# Substitutions in a nanobody against methylated-DNA--[protein]-cysteine S-methyltransferase

A helical lysine, offering both a positive charge and a long hydrocarbon stem, stood at the centre of a site on methylated-DNA--[protein]-cysteine S-methyltransferase, a DNA repair protein. All structures and binding changes described here were computed from predicted interfaces, and none was measured.

Target sequence: MNFHEKCYDLLKKIPKGKVTSYKEIANALGTKAYRAVGTAMNKNPNPVEVPCHRVVKTDGSLGGYAYGDIKKIALLKEEGIKVKDGKIVNFEAILHHFS

Starting nanobody: QVQLQESGGGLVMTGGSLRLSCAVSGRTSSIYDMAWFRQAPGKEREFVSGMWLPADFTYSADSVKDRFTISRDKTKNTVYLQMNSLKPEDTAVYYCAASRKILIYLGYDPEEYDYWGQGTQVTVSS

Predicted structure:
């Protein structure tokens, strides 16, 4: 599998109602290529089904989304995730770790 | 391809209500953004209400947000516009629109939509 496909396989493991970070994905892949993870998120060929909207920054801030912050927030809220001032509420409690 | 068919238009008195329907057929699994637009005689088509389907996220023009509600029935592949407290200035042809791609922001611009219905006339009399 190529790097992007490895990213997307990890995304599929993130439970509804949870988030992860670019750092968690990179660490799970044994790399520090955080920008490459971000690029894979932006090029996701199956948005929503492959949940790149569940990936946020290490400090719990939303980061980017290929379709804009409003749509990212809407997907997260539909999943029961609260967002305030561009940050995940209760971030540490809902952070998904792969290992 | 995707086909859109509006229904539910007609003549109604000021203060009345109508519910418009937009039946969606064809390859519906690739539709992410939908909206209602309207066009009064001599005016440009204007945005009324829209929906980001994956999250059932709705948004409306300020002029109608207290009176009109967009919704959908996933089992019937149908999007609705509930119009309450109708005014003569709501008189227009109402169009349903759909986009095959996810719009980067909200879908206010009619040029971003790939598919359009034929329209349904709404006439609000005093």

Residues were numbered sequentially along each chain, not by an antibody scheme. The target's central lysine, Lys71, met all three binding loops of the nanobody. It formed a salt bridge with Asp33 in CDR1, lay against Trp52 in CDR2, and hydrogen-bonded to the backbones of Leu103 and Tyr105 in CDR3. Mostly nonpolar contacts surrounded it. A script chose the substitutions, and each variant was built from and compared with the current lead, initially the starting nanobody.

1. Asp33Glu in CDR1 and Trp52Gln in CDR2 made the modelled interaction much weaker. The aspartate had paired with target Lys71, while the tryptophan had covered target Val48, Lys71 and Leu75. The variant could not be placed reliably. A polar amide was probably a poor replacement for a ring on this nonpolar patch, although the two effects were not separated.

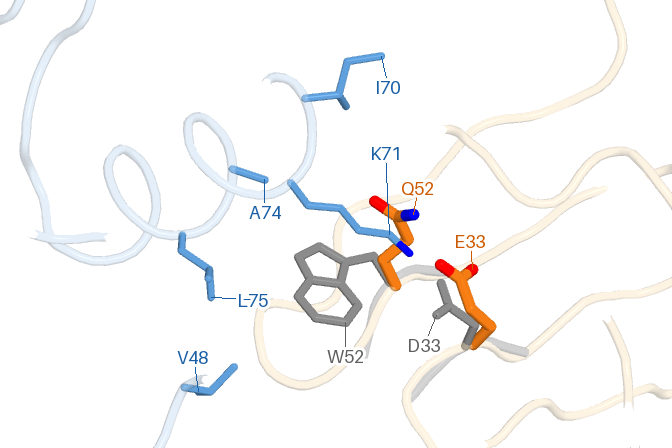
Trp52Gln and Asp33Glu laid onto the earlier pose, with old side chains gray, new ones orange, and target Val48, Ile70, Lys71, Ala74 and Leu75 blue. Throughout, dashed lines are the polar contacts of just the one model drawn; the description keeps to bonds found in a majority of the models.

2. Gly107Ala, in CDR3, was expected to hurt badly. The glycine had no steady contact with the target, yet adding a methyl group left no dependable pose. Glycine allows tight turns and close approaches that other residues resist, so the loop's shape may have relied on it.

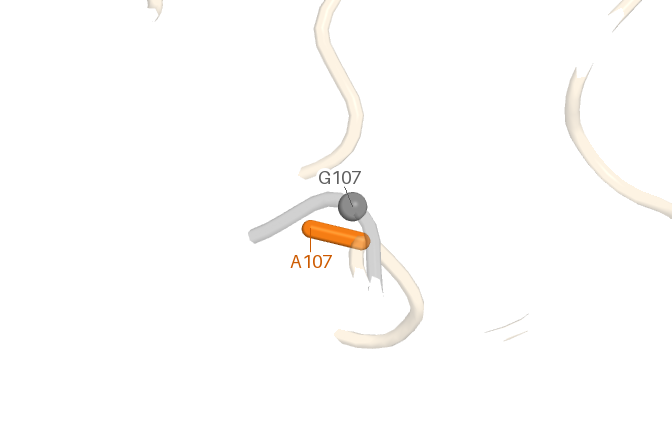
Gly107Ala laid onto the earlier pose, with no target residue near enough to draw.

3. With Trp52Gln and Ala55Asn, both in CDR2, the modelled interaction became far weaker. The alanine had rested on target Ala74 and Leu75, next to the tryptophan's patch. No trustworthy arrangement emerged, plausibly because polar amides are costly to bury against hydrocarbon.

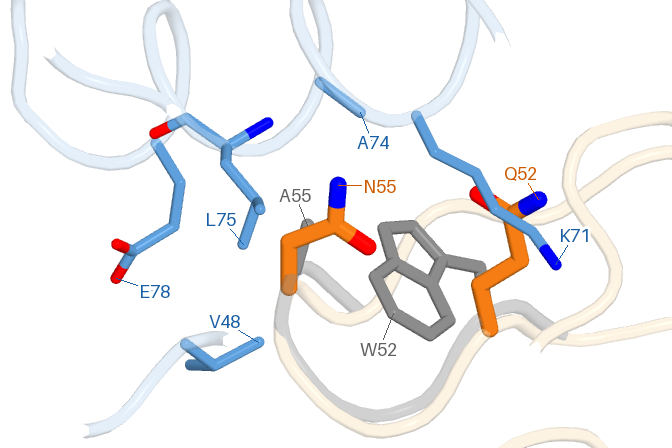
Trp52Gln and Ala55Asn overlaid on the earlier pose, beside target Val48, Lys71, Ala74, Leu75 and Glu78.

4. Tyr105Arg, in CDR3, weakened the modelled interaction. The tyrosine had lain against target Gly68 and made a backbone hydrogen bond to target Lys71. Arginine lost both contacts and only grazed the lysine. Its positive charge may have been unwelcome so near another, shifting the backbone out of position.

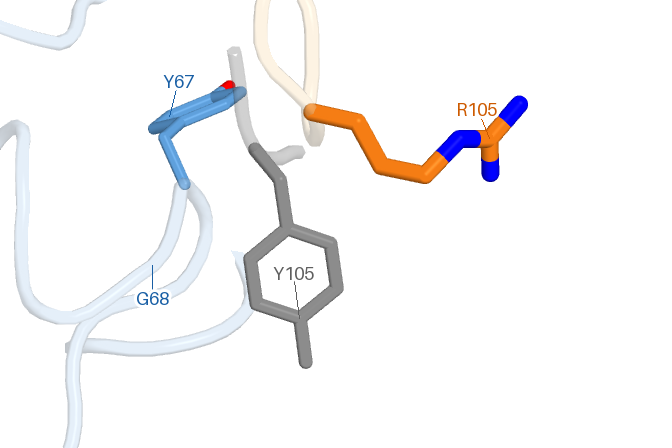
Tyr105Arg beside target Tyr67 and Gly68.

5. Pairing Pro54Leu in CDR2 with Leu106Tyr in CDR3 was expected to hurt greatly. The proline had contacted target Val48 and the leucine target Ile70, but the variant's position was uncertain. Either the loss of proline's rigidity or crowding by the tyrosine could have been responsible.

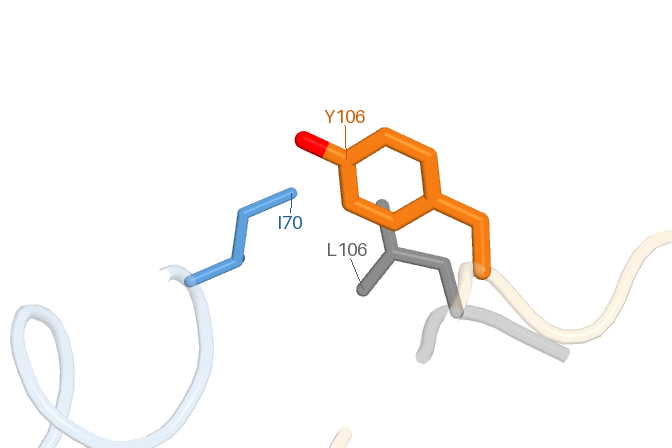
Leu106Tyr superimposed on the earlier pose, near target Ile70.

6. Asp33Glu with the CDR3 substitution Ile104Phe gave a much weaker modelled interaction. The aspartate had supplied the salt bridge, whereas the isoleucine had only brushed target Ala66, Tyr67 and Gly68. A rigid ring may have fitted poorly beside that target loop, but without a reliable pose the cause remained open.

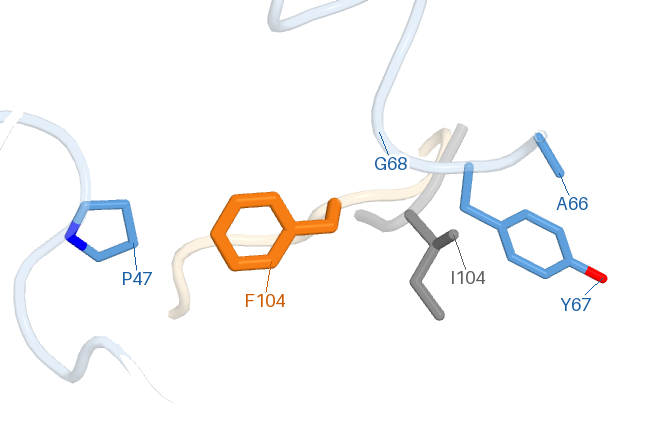
Ile104Phe with target Pro47, Ala66, Tyr67 and Gly68.

7. Asp33Glu, Ile104Lys and Tyr105Asn together strengthened the modelled interaction, and all three entered the current lead. Glu33 kept the salt bridge to target Lys71, and Lys104 touched the target only lightly. Asn105 gave up the tyrosine's contact with target Gly68, retained the bond to Lys71, and added a backbone-to-backbone hydrogen bond with target Tyr67. The smaller side chain may have let the main chains approach, although no substitution could be credited alone. Glutamate was evidently tolerable at position 33, which cast suspicion on its partners in variants 1 and 6.

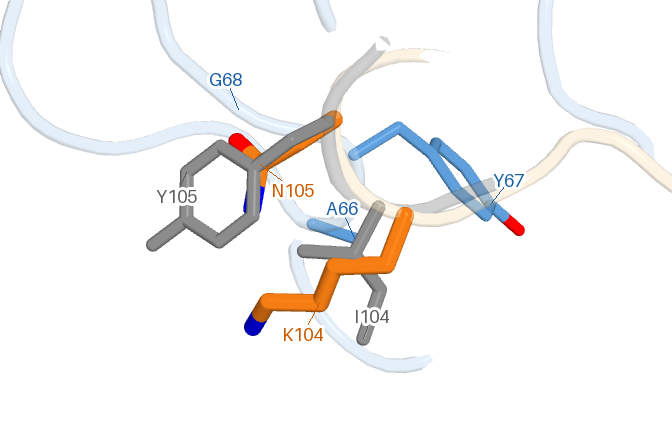
Tyr105Asn and Ile104Lys beside target Ala66, Tyr67 and Gly68.

8. Pro54Arg, in CDR2, was expected to hurt. Arginine still met target Val48 and added a hydrogen bond to the backbone of target Pro47. The binder's Ile102 and Lys104 also gained packing, but its Ala55 lost contact with target Ala74. Proline may have held CDR2 in a shape worth more than the added contacts.

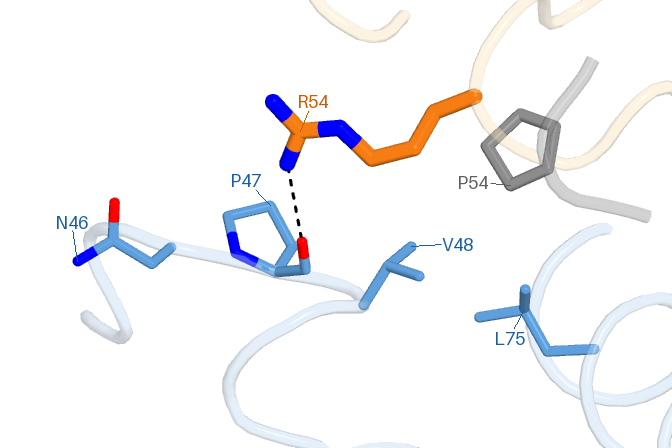
Pro54Arg among target Asn46, Pro47, Val48 and Leu75.

9. After Ala55His and Phe57Lys in CDR2 and Leu103Tyr in CDR3, the modelled interaction was far weaker. The alanine and phenylalanine had together covered target Ile70, Ala74 and Leu75, and the leucine's backbone had bonded to target Lys71. No convincing pose remained. Added bulk and charge probably suited this nonpolar helix face poorly, though the individual effects were unknown.

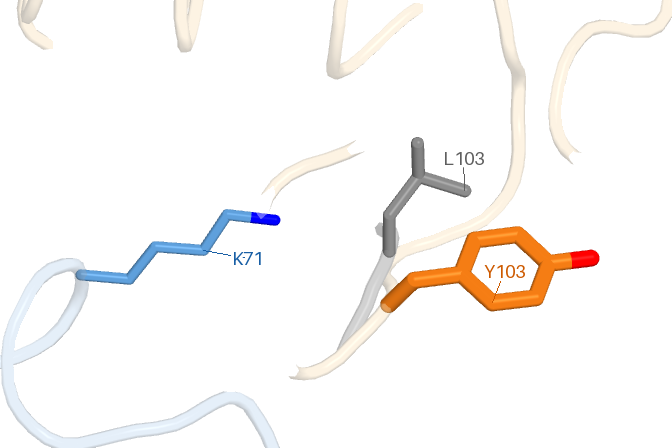
Leu103Tyr laid onto the earlier pose, near target Lys71.

10. Tyr32Leu, in CDR1, left the modelled interaction weaker. Tyrosine had made glancing contact with target Pro47 and Glu49, and leucine made no lasting contact. The shorter, branched side chain may have lacked the reach of a ring.

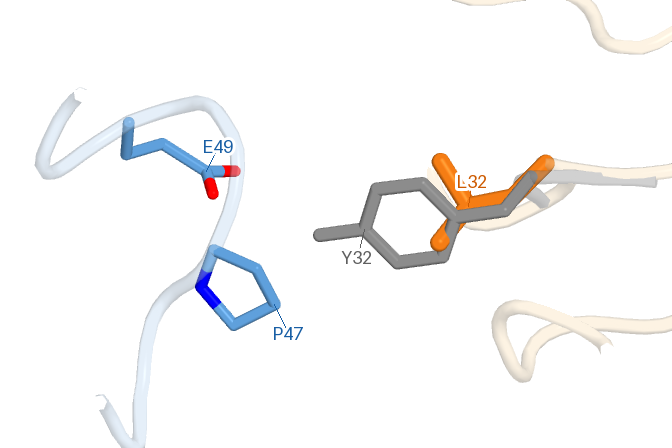
Tyr32Leu near target Pro47 and Glu49.

11. Asp56Ser, in CDR2, was expected to help and was carried into the current lead. Neither residue contacted the target steadily, although the binder's Lys104 now settled against target Tyr67. The contacts offered no direct explanation. Removing a negative charge in the vicinity of target Glu78 was one possibility.

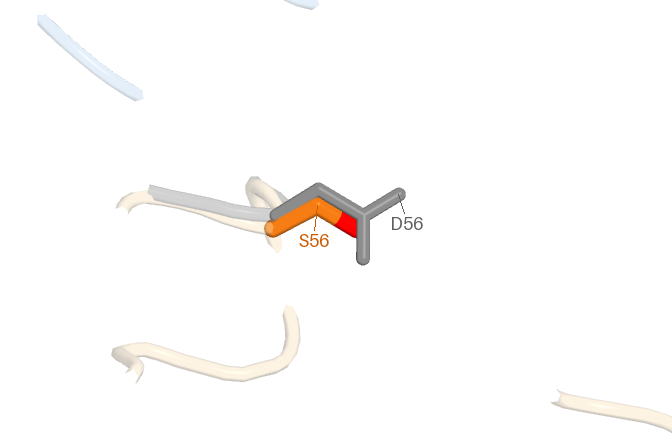
Asp56Ser, with no target residue close enough to show.

12. Tyr32His in CDR1, combined with Leu103Phe and Leu106Asn in CDR3, sharply weakened the modelled interaction. His32 lost a faint contact with target Pro47, while Phe103 preserved the backbone bond to target Lys71. Asn106 no longer rested on target Ile70, and the neighbouring Asn105 lost its bond to Lys71. This suggested, without proving, that the nonpolar leucine at 106 had anchored this stretch of CDR3.

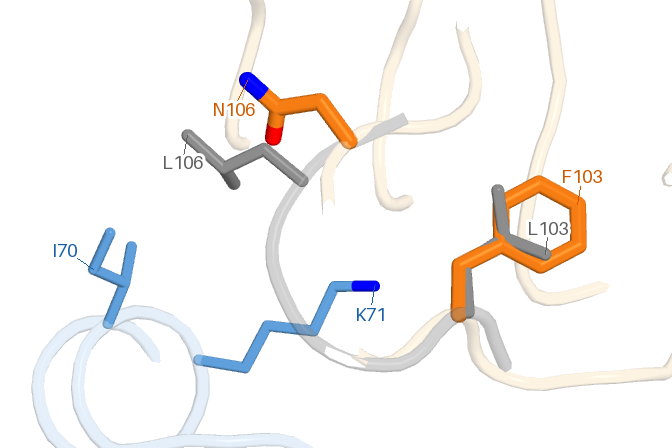
Leu103Phe and Leu106Asn with target Ile70 and Lys71.

13. Lys101Arg, in CDR3, left the modelled interaction essentially unchanged and was not retained. Neither side chain engaged the target consistently, and the exchange conserved the positive charge.

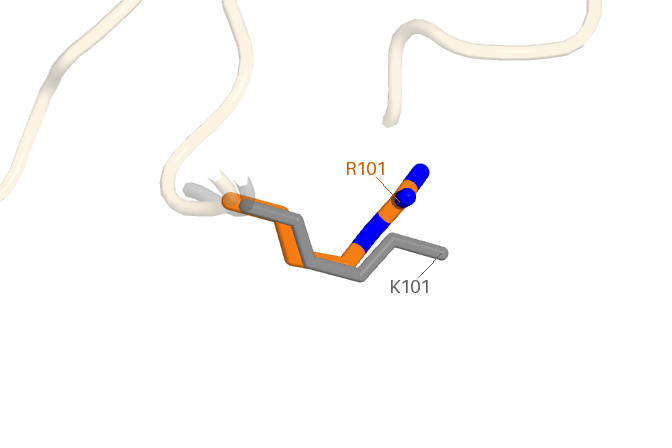
Lys101Arg, with no target residue within drawing distance.

14. The CDR3 pair Ile102Trp and Lys104Tyr was expected to hurt severely. Trp102 kept the contacts with target Pro47 and Tyr67 and reached Val48, while Tyr104 spread over target Ala66, Tyr67 and Gly68. The binder's Asn105 also gained packing and hydrogen bonds. In CDR2, however, Pro54 parted from target Val48 and Ala55 from target Leu75. The large rings may have enlarged one loop's footprint by unseating the other.

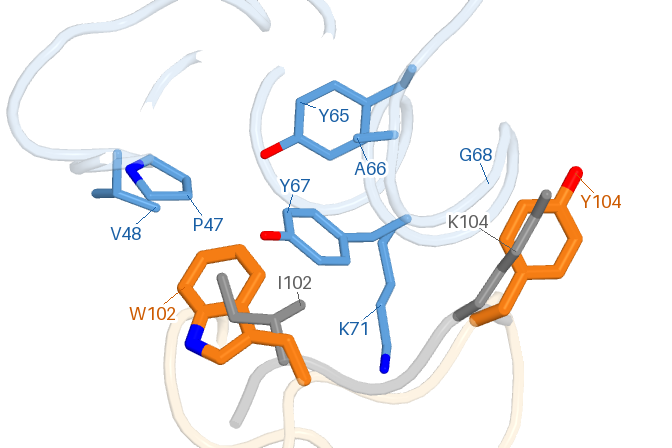
Ile102Trp and Lys104Tyr among target Pro47, Val48, Tyr65, Ala66, Tyr67, Gly68 and Lys71.

15. Ala55Gly in CDR2 and Asn105Leu in CDR3 produced a weaker modelled interaction. Lacking a methyl group, Gly55 only skimmed the target helix. Leu105 lost the backbone bonds to target Tyr67 and Lys71, and the adjacent Lys104 slipped off Tyr67. Target Glu78 gained a hydrogen bond from the binder's Ser56 and a salt bridge with its framework residue Lys74, but these apparently did not compensate.

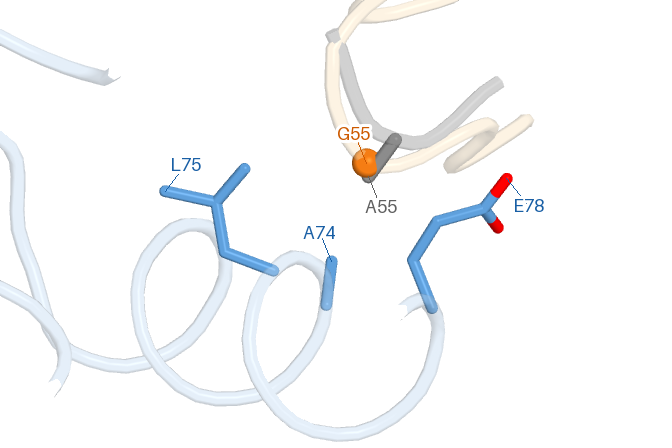
Ala55Gly beside target Ala74, Leu75 and Glu78.

16. Ile102Met, in CDR3, was expected to hurt. Both side chains lay against target Pro47 and Tyr67, so the contacts did not account for the difference. Flexible methionine may have been more costly to hold in place than branched isoleucine.

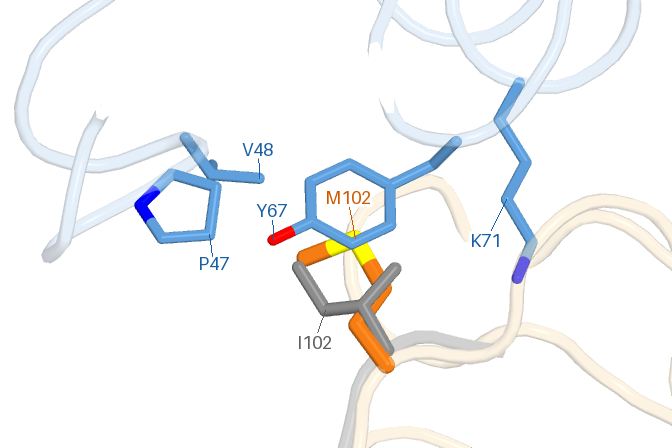
Ile102Met with target Pro47, Val48, Tyr67 and Lys71.

17. With Trp52Phe in CDR2 and Glu112Lys in CDR3, the modelled interaction grew stronger, and both joined the current lead. Phe52 relinquished target Val48 but stayed against target Lys71 and Leu75, suggesting that a smaller nonpolar ring sufficed. Position 112 had no steady target contact before or after. The gain could have come from the ring's fit, the charge reversal or both.

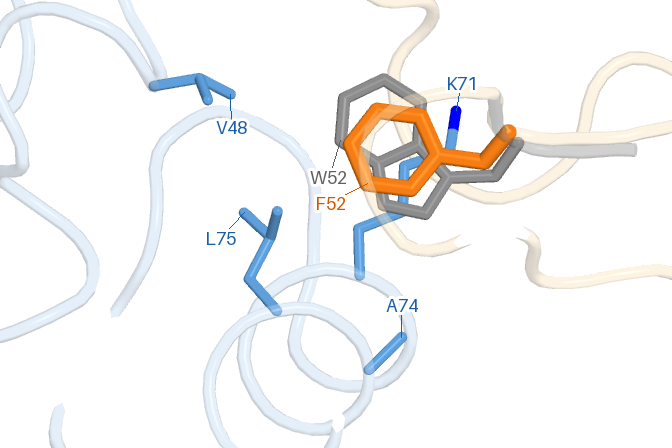
Trp52Phe among target Val48, Lys71, Ala74 and Leu75.

18. Tyr32Phe in CDR1 and Lys104Pro in CDR3 were together expected to make little difference, and the current lead stood. In that lead, Tyr32 hydrogen-bonded to target Glu49 and the backbone of target Pro47. Phenylalanine, lacking the hydroxyl, leaned on target Val48 instead, while Pro104 loosened the contact with target Tyr67. The new packing may have offset these losses.

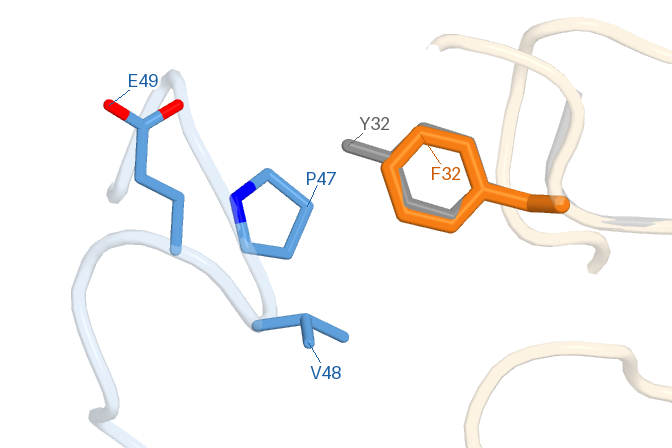
Tyr32Phe beside target Pro47, Val48 and Glu49.

19. Phe52Tyr and Pro54Ser in CDR2, with Leu106Thr in CDR3, made the modelled interaction much weaker. The replaced residues had covered target Val48, Ile70, Lys71 and Leu75, and the variant had no reliable placement. Each substitution brought a hydroxyl to a largely nonpolar contact, a likely penalty that could not be apportioned among them.

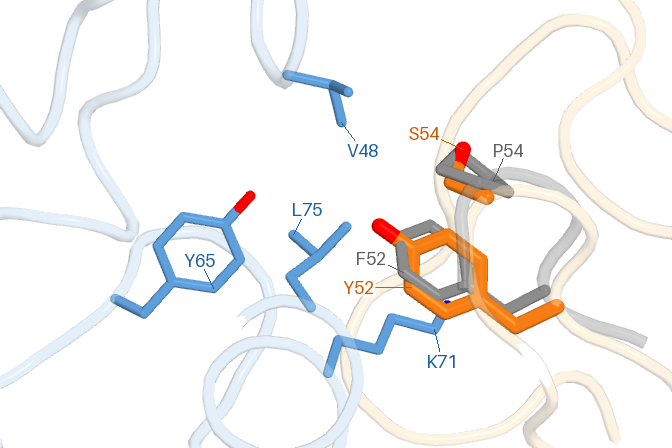
Phe52Tyr and Pro54Ser overlaid on the earlier pose, with target Val48, Tyr65, Lys71 and Leu75.

The best design overall was variant 17, which carried Asp33Glu, Trp52Phe, Asp56Ser, Ile104Lys, Tyr105Asn and Glu112Lys. Its modelled interaction was far stronger than that of the starting nanobody, and its interface was predicted with confidence.

Final sequence: QVQLQESGGGLVMTGGSLRLSCAVSGRTSSIYEMAWFRQAPGKEREFVSGMFLPASFTYSADSVKDRFTISRDKTKNTVYLQMNSLKPEDTAVYYCAASRKILKNLGYDPEKYDYWGQGTQVTVSS

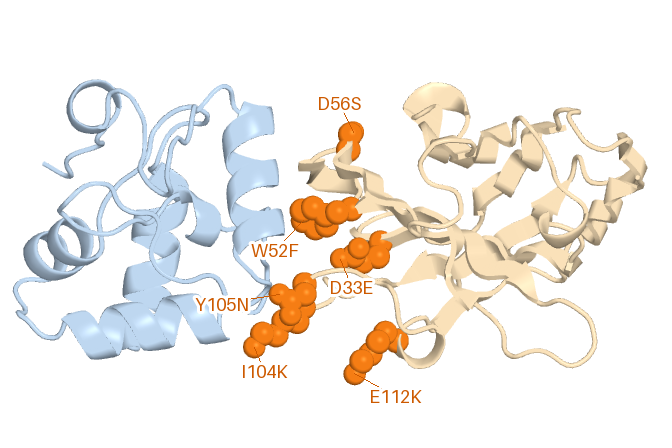
The final complex, with the target pale blue, the binder pale orange, and side chains that differ from the start as orange spheres.

The predictions favoured a binder built around target Lys71, with an acidic residue at 33 to meet its charge, a nonpolar ring at 52 to lie against it, and the backbones of 103 and 105 placed for hydrogen bonds. Asparagine at 105 accompanied a further backbone bond to target Tyr67, whereas variants with arginine or leucine there lost the bond to the lysine.

Around that centre, the predictions preferred closely fitted nonpolar side chains: Pro54 on target Val48, Ala55 and Phe57 on the target helix, Ile102 on target Pro47 and Tyr67, and Leu106 on target Ile70. At the edge, they favoured serine over aspartate at binder position 56 and tyrosine, or perhaps phenylalanine, at 32. Lysines at 104 and 112 belonged to improved variants but were never tested alone.

The predictions argued against replacing the binder's Gly107, placing polar groups on the nonpolar patches, or adding large rings at 102 and 104, although the last two lessons rested mainly on combined substitutions. Extra contacts were not expected to help when they came at the expense of CDR2's fit against the target helix.